The target here is a SUI1 domain-containing protein from Papaver, and the sequence shown may be only one domain of it. SUI1 domains are best known from eIF1, a factor that helps ribosomes choose the right start codon.

Target sequence: MLDELNLRLSFGDDPFGEKDNFSGKRAAKSKGTYVHLRIHKRKGKRCLTTVEGLNPELNLENILKEFKKSFCCNGNVAQDKELGKVIQLQGDQRKNVLDSLVRAGVSDKEDIKIHGY

The binder is a nanobody of 124 residues. Its residues, like the target's, are numbered straight along the chain shown, not by an antibody scheme.

Starting design: QVQLVESGGGLVQAGGSLTLSCVASGRNLSNYAFGWFRQAPGKEREFVAAIIWSIGATNYADSVKGRFTISRDDAKNTVYLQMNSLKPEETAVYYCAAIALFGNVYDPSEYDYWGQGTQVTVSS

Every structure and every binding outcome described here was computed by a structure prediction model; nothing was measured in the laboratory.

In the predicted complex, the starting design sat on two target helices and the loops beside them, using its second and third binding loops, CDR2 and CDR3. From CDR2, Ile55 lay against target residues Asn55, Glu57 and Leu58, while Ile52 rested on Gly105. Asn59 also packed on Gly105, and its side chain hydrogen-bonded to that residue's backbone. From CDR3, Phe102 filled a mostly greasy patch made by Ile63, Phe67, Leu101, Ala104 and Val106. Next to it, Asn104 and Tyr106 packed on the target's Arg103. Val105 paired with Arg103 backbone to backbone and set its side chain against Ala104. This was the first working design, the one each new mutant had to beat.

The first mutant combined Ala57 to Phe in CDR2 with Val105 to Leu in CDR3. Ala57 had only grazed the target's Gly105 and Val106, whereas Val105 supplied the backbone pairing with Arg103 and the packing on Ala104. The way I see it, Ala57 to Phe with Val105 to Leu was a large predicted loss for binding. The model could not settle on a placement for the mutant, so there were no new contacts to read. Phe is far bulkier than Ala, and crowding near Gly105 is one possible cause, but the pair cannot be separated. The working design stayed as it was.

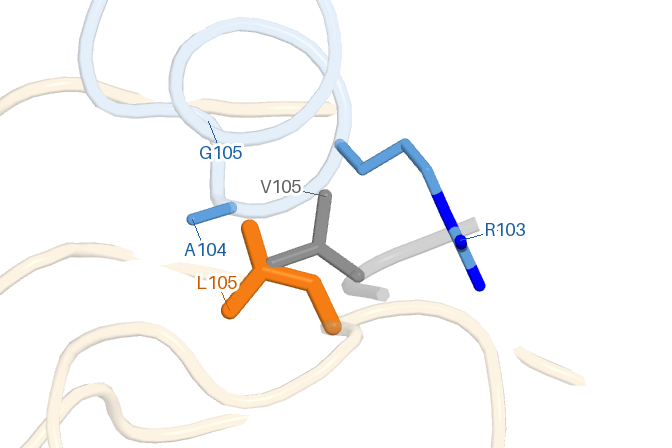
Close-up of the Val105 to Leu edit near target residues Arg103, Ala104 and Gly105, with the old side chain in gray, the new one in orange and the target's residues in blue. In every panel, a dashed line is a polar contact in that particular model; the text goes by what most predictions agree on, which may be fewer bonds.

Next came a single edit, Ile55 to Thr. Ile55 was the CDR2 residue that packed on the target's Asn55, Glu57 and Leu58. Carrying Ile55 to Thr, the complex with the target was predicted to be far less stable than the working design. No reliable arrangement of the two chains emerged. Thr is smaller and more polar than Ile, so it probably gave too little greasy contact here. Because the edit stood alone, the loss belongs to it. The working design kept Ile55.

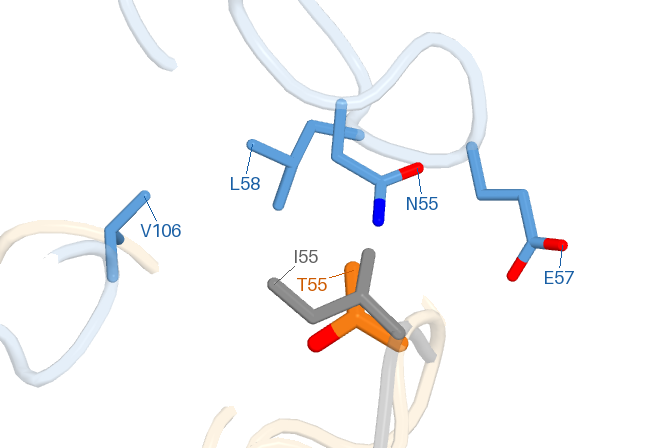
Close-up of the Ile55 to Thr edit, with target residues Asn55, Glu57, Leu58 and Val106.

Another mutant paired Ser54 to Arg with Gly103 to Phe. Ser54, in CDR2, had lightly touched the target's Glu57 and Leu58; Gly103, in CDR3, had lightly touched Arg103 and Ala104. With Ser54 to Arg and Gly103 to Phe, the predicted hold of the binder on the target loosened greatly. Again the model gave no trustworthy pose. An Arg near Glu57 should have been welcome on charge alone, so the bulk of Phe where Gly had been is the likelier trouble, though nothing here proves it. Neither edit was carried forward.

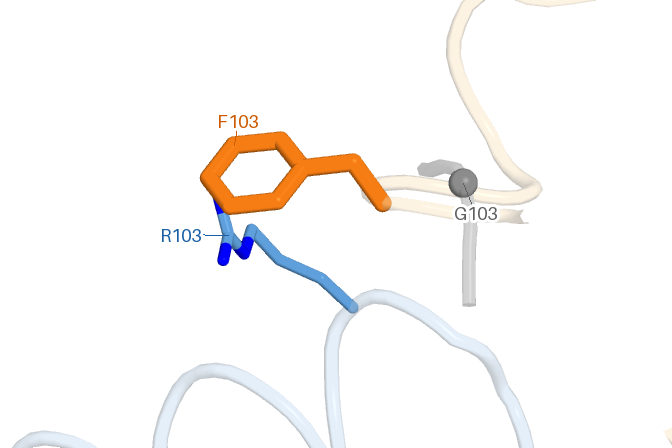
Close-up of the Gly103 to Phe edit, laid onto the earlier design's pose, with target residue Arg103.

CDR2 was then edited at two neighboring positions, Ser54 to Asp and Ile55 to Arg. Ser54 made its slight contact with Glu57 and Leu58, and Ile55 its fuller packing on Asn55, Glu57 and Leu58. The double mutant was predicted to be a much weaker binder than the working design. Its position on the target was too uncertain to interpret. Replacing greasy Ile with charged Arg plausibly cost the contact with Leu58, but Asp54 came along with it, and the share of each is unknown. Both original residues were kept.

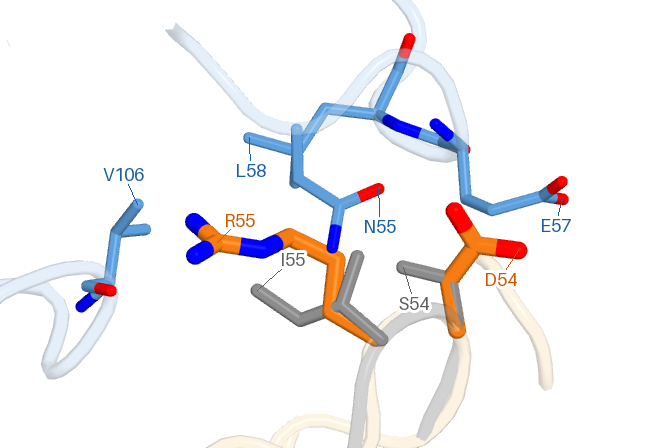
Close-up of the Ser54 to Asp and Ile55 to Arg edits, laid onto the earlier design's pose, with target residues Asn55, Glu57, Leu58 and Val106.

The next mutant put Leu at two places, Ser54 to Leu and Asn104 to Leu. Ser54 touched Glu57 and Leu58 only lightly, while Asn104 packed on the target's Arg103. The model's flag for affinity, a prediction like the rest, pointed sharply down. No dependable pose came with it. Leu has no polar group to offer beside charged Arg103, which may have hurt, but the edit at position 54 could have contributed. The working design was unchanged.

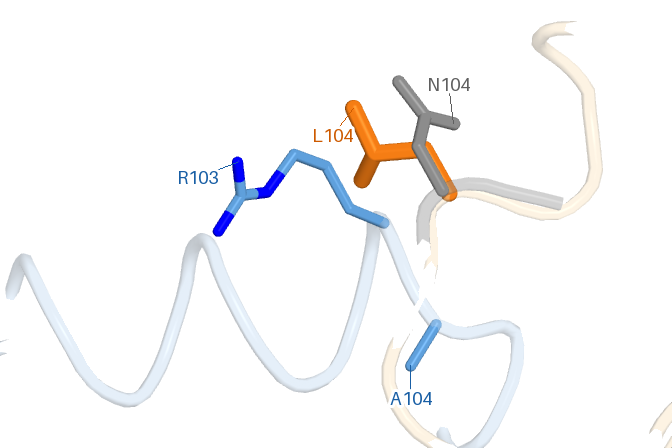
Close-up of the Asn104 to Leu edit, laid onto the earlier design's pose, with target residues Arg103 and Ala104.

Then a small single edit was made, Ile52 to Val. Ile52 sat in CDR2 and packed on the target's Gly105. The way I see it, Ile52 to Val was a predicted gain for binding. Val52 still packed on Gly105, and Ile55 now reached the target's Val106 as well. Val is slightly smaller than Ile, and that may have let the loop settle a little closer. Val52 was carried forward as part of the new working design.

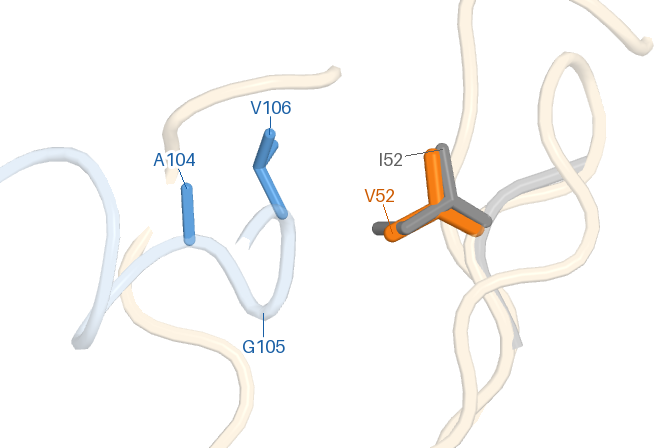
Close-up of the Ile52 to Val edit, with target residues Ala104, Gly105 and Val106.

On that background, Ala57 to Pro was joined to Phe102 to Leu. Ala57 grazed Gly105 and Val106; Phe102 filled the patch of Ile63, Phe67, Leu101, Ala104 and Val106. Carrying Ala57 to Pro and Phe102 to Leu, the complex appeared less stable than the working design, by the model's estimate. The binder shifted on the target. Leu102 packed on Ile63, Glu66, Phe67 and Ala104 but lost Leu101 and Val106, and Pro57 made no lasting contact. Thr58 of the binder gained packing on Gly105, while Asn59 lost both its packing and its hydrogen bond there. Leu is smaller than Phe and probably filled the patch less well, though Pro57 may have caused some of the shift. Neither edit was kept.

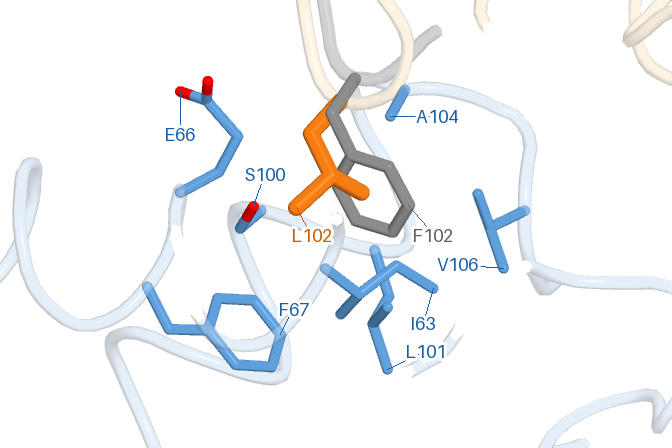
Close-up of the Phe102 to Leu edit, with target residues Ile63, Glu66, Phe67, Ser100, Leu101, Ala104 and Val106.

Ser54 was edited again, this time alone, to Thr. Its contact with the target's Glu57 and Leu58 was still slight. With Ser54 to Thr, the predicted hold of the binder on the target was about unchanged. Thr54 brushed the same two residues. The side chains are alike in polarity and close in size, so a similar result is reasonable. The working design kept Ser54.

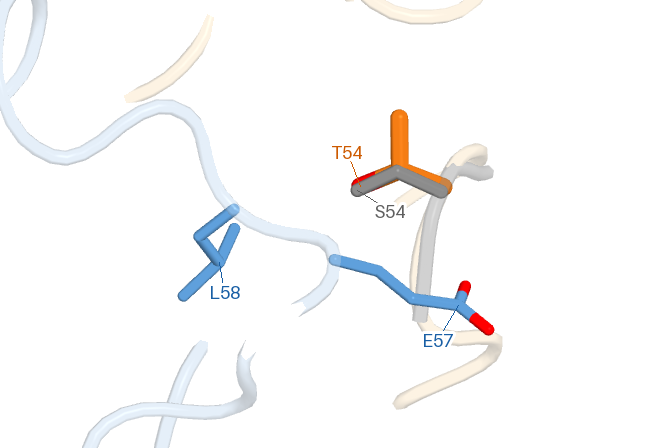
Close-up of the Ser54 to Thr edit, with target residues Glu57 and Leu58.

Phe102 to Leu returned in a different pairing, with Val105 to Ser. Phe102 still occupied the greasy patch, and Val105 still paired with the backbone of Arg103 and packed on Ala104. This mutant was predicted to be a weaker binder than the working design. Leu102 packed on Ile63, Glu66, Phe67 and Ala104. Ser105 kept the backbone pairing and added a side-chain hydrogen bond to the backbone of Arg103, but it no longer packed on Ala104. The binder's Leu101 gained Ile63, while Val52 and Asn59 lost their packing on Gly105. The added hydrogen bond evidently did not make up for the greasy contact given up, although the two edits cannot be judged apart. Both were dropped.

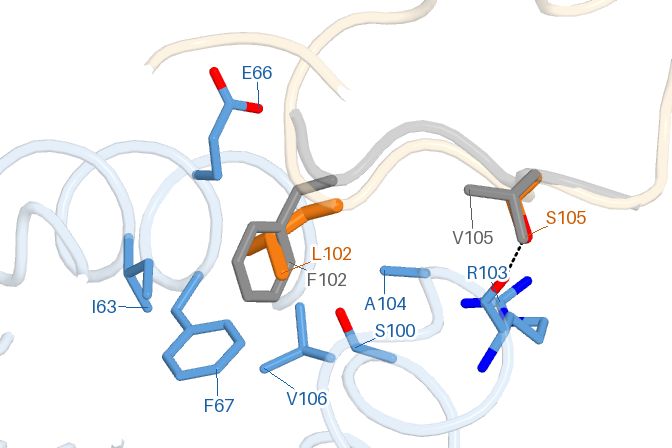
Close-up of the Phe102 to Leu and Val105 to Ser edits, with target residues Ile63, Glu66, Phe67, Ser100, Arg103, Ala104 and Val106.

Position 55 was edited by itself once more, Ile55 to Asn. In the working design Ile55 packed on Asn55, Glu57, Leu58 and Val106 of the target. The predicted affinity for this mutant was flagged well down. The model found no convincing pose. Asn is polar where Ile was greasy, and it likely could not replace the packing on Leu58 and Val106. Ile55 remained.

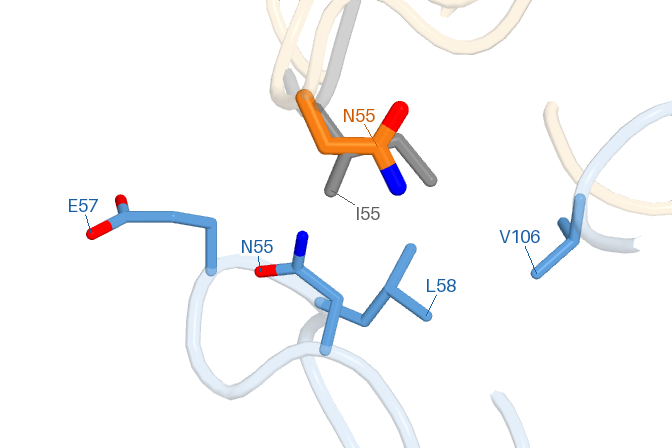
Close-up of the Ile55 to Asn edit, laid onto the earlier design's pose, with target residues Asn55, Glu57, Leu58 and Val106.

Two CDR3 edits followed together, Leu101 to Phe and Val105 to Ile. The binder's Leu101 had only skimmed the target's Leu58 and Val106; Val105 had its backbone pairing with Arg103 and its packing on Ala104. The way I see it, Leu101 to Phe with Val105 to Ile was a gain for binding, as predicted. Ile105 kept the backbone pairing and the packing on Ala104, and it added Gly105. Phe101 showed no steady contact in this model. The slightly larger Ile may have helped by covering more of the target, but the pair was never split, so the credit is shared. Phe101 and Ile105 joined Val52 in the working design.

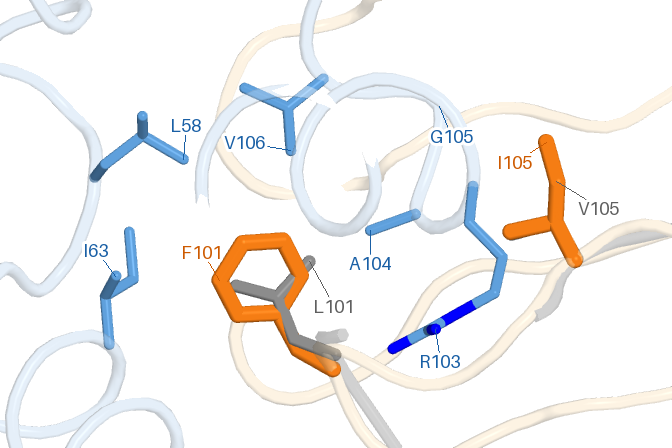
Close-up of the Leu101 to Phe and Val105 to Ile edits, with the old binder laid onto the new pose and target residues Leu58, Ile63, Arg103, Ala104, Gly105 and Val106.

The next mutant carried Ser54 to Arg and Phe102 to His. Ser54 had its usual light touch on Glu57 and Leu58, and Phe102 now packed on Ser100 as well as Ile63, Phe67, Leu101, Ala104 and Val106. Carrying these two edits, the complex was predicted to be far less stable than the working design. The pose moved. Arg54 did pack on Glu57, but His102 only brushed Glu66 and Ala104. His is more polar than Phe and probably suited the greasy patch poorly, and the new contact at Glu57 did not rescue the mutant. The working design stood.

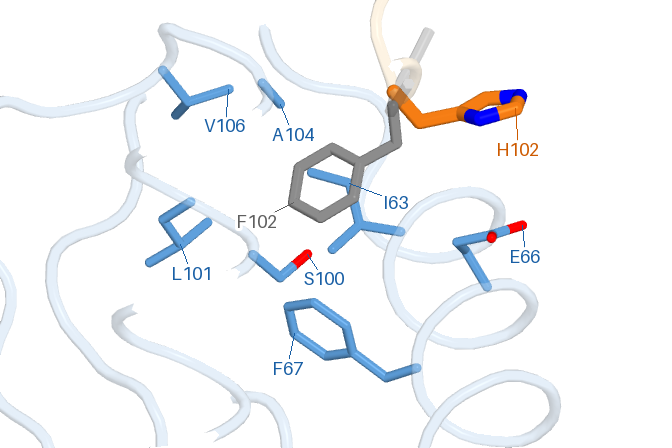
Close-up of the Phe102 to His edit, with target residues Ile63, Glu66, Phe67, Ser100, Leu101, Ala104 and Val106.

Ala57 to Asp and Phe102 to Thr were tried together next. Ala57 lay lightly against Gly105 and Val106, and Phe102 held the greasy patch. With Ala57 to Asp and Phe102 to Thr, the binder's predicted hold on the target loosened severely. The model left the binding position unresolved. Thr is small and polar beside Phe, so the patch was probably left poorly filled, but the charge brought in at position 57 may also have done harm. Neither edit was kept.

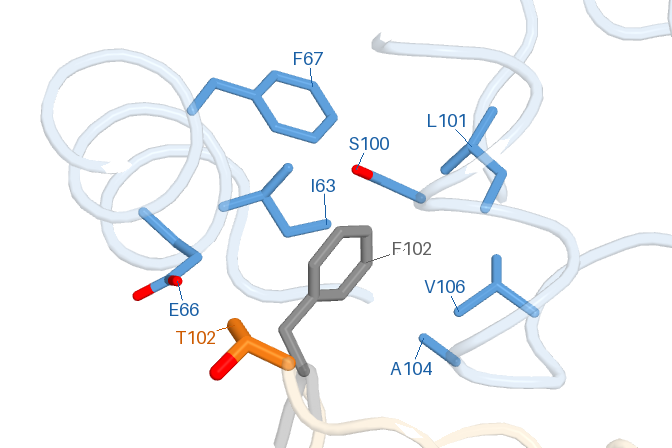
Close-up of the Phe102 to Thr edit, laid onto the earlier design's pose, with target residues Ile63, Glu66, Phe67, Ser100, Leu101, Ala104 and Val106.

Two Asn residues were then edited, Asn59 to Tyr and Asn104 to Asp. Asn59 packed on Gly105 and hydrogen-bonded to its backbone; Asn104 packed on the target's Arg103. The mutant was predicted to be a far weaker binder than the working design. No pose could be relied on. Asp beside Arg103 should have been favorable by charge, so the much bulkier Tyr at position 59 is the more natural suspect, without being proven. Both Asn residues stayed.

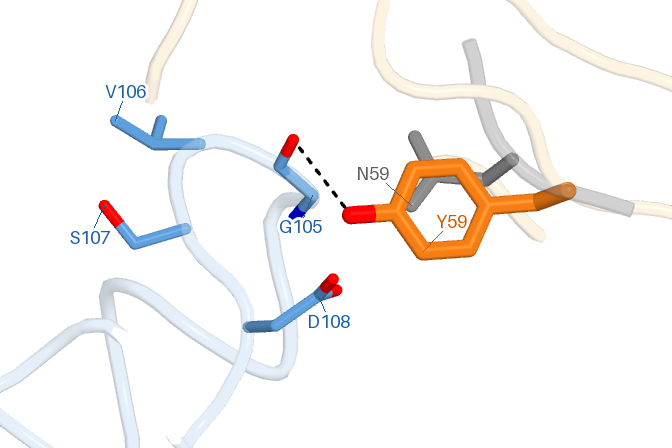
Close-up of the Asn59 to Tyr edit, with target residues Gly105, Val106, Ser107 and Asp108.

Phe102 was edited again, to Met, along with Asp112 to Gln. Phe102 packed on Ile63, Phe67, Ser100, Leu101, Ala104 and Val106, whereas Asp112, near the end of CDR3, had no steady contact with the target. The affinity flag, again only predicted, went up. Met102 packed on Ile63, Glu66, Phe67, Ser100 and Ala104, giving up Leu101 and Val106, and Gln112 still touched nothing lasting. Met is greasy, long and flexible, which may suit this patch. The contacts point toward Met102, but they cannot rule out a part for Gln112. Both edits entered the working design.

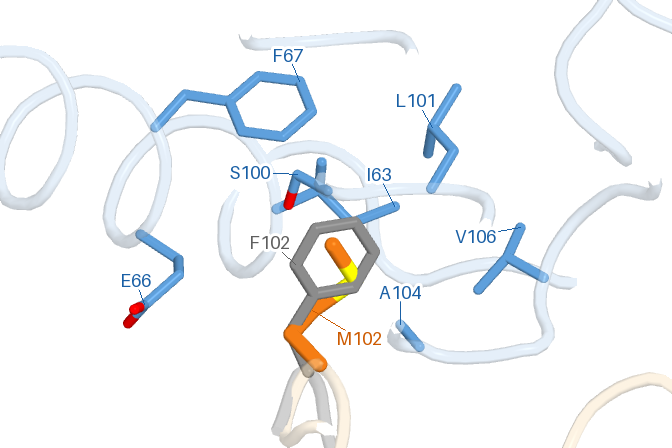
Close-up of the Phe102 to Met edit, with target residues Ile63, Glu66, Phe67, Ser100, Leu101, Ala104 and Val106.

Another CDR3 mutant joined Gly103 to Glu with Asn104 to Gln. Gly103 lightly touched the target's Arg103 and Ala104, and Asn104 packed on Arg103. The way I see it, Gly103 to Glu with Asn104 to Gln was a large loss for binding, by prediction. Gln104 still packed on Arg103, but Glu103 came close to the target's Glu66. Two like charges repel, which may explain part of the loss, though the effect of Gln104 was not isolated. The working design was left as it stood.

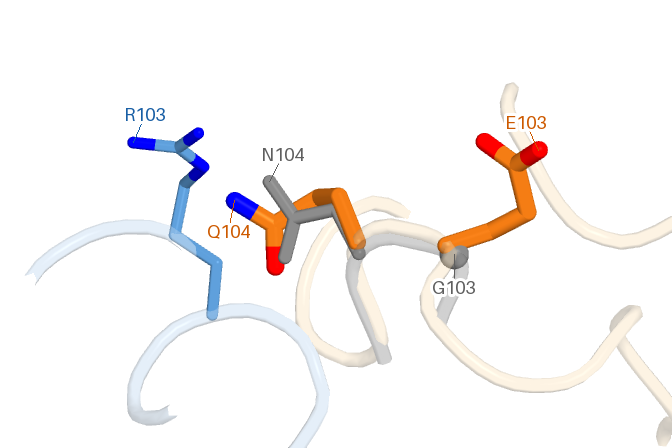
Close-up of the Gly103 to Glu and Asn104 to Gln edits, with target residue Arg103.

That was the last mutant, so the best design overall was the one carrying Val52, Phe101, Met102, Ile105 and Gln112.

Best design: QVQLVESGGGLVQAGGSLTLSCVASGRNLSNYAFGWFRQAPGKEREFVAAIVWSIGATNYADSVKGRFTISRDDAKNTVYLQMNSLKPEETAVYYCAAIAFMGNIYDPSEYQYWGQGTQVTVSS

It was predicted to bind far better than the starting design, with a confident interface. In its final model, Phe101 packed on the target's Leu58, Ile63 and Val106, a contact not steady when that edit first appeared.

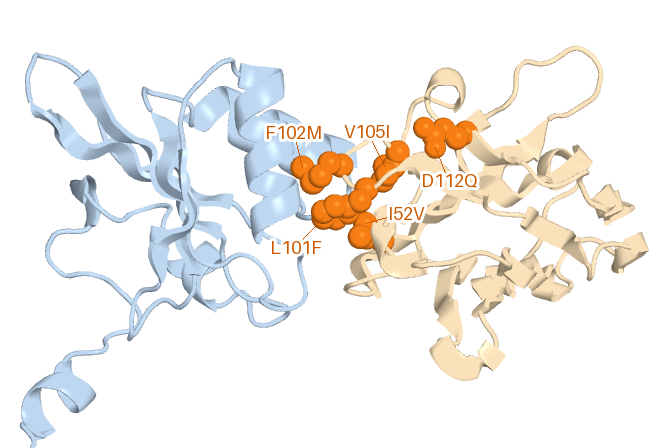
The whole final complex, with the target in pale blue, the binder in pale orange and the side chains that differ from the start shown as orange spheres.

Taken together, the predictions favor a binder that meets this target with greasy side chains at a few well-fitted places. Position 55 gave the clearest lesson: it wants Ile, because Thr and Asn each failed badly alone, and Arg failed in company. Position 52 favors a compact greasy residue against Gly105, with Val ahead of Ile. Position 102 wants a large greasy side chain for the patch around Ile63 and Phe67. Met and Phe both served there, while Leu, His and Thr all appeared in losing pairs.

At position 105, the predictions favor Ile, which keeps the backbone pairing with Arg103 and packs on Ala104 and Gly105. Leu and Ser did worse there, though always with a partner edit, and Ile itself arrived with Phe101. Asn at 59 and 104 is best left alone, since every mutant that changed either one lost heavily, again in pairs. The same caution applies to Gly103, where both a bulky Phe and a charged Glu came with large losses, and to Ala57, where Phe, Pro and Asp all came with losses. Position 54 tolerates Thr but offers little to gain: its larger or charged replacements appeared only in losing pairs, even when Arg54 reached Glu57. Above all, the predictions advise against putting polar groups where Ile55 and Met102 sit, and against placing negative charge near Glu66.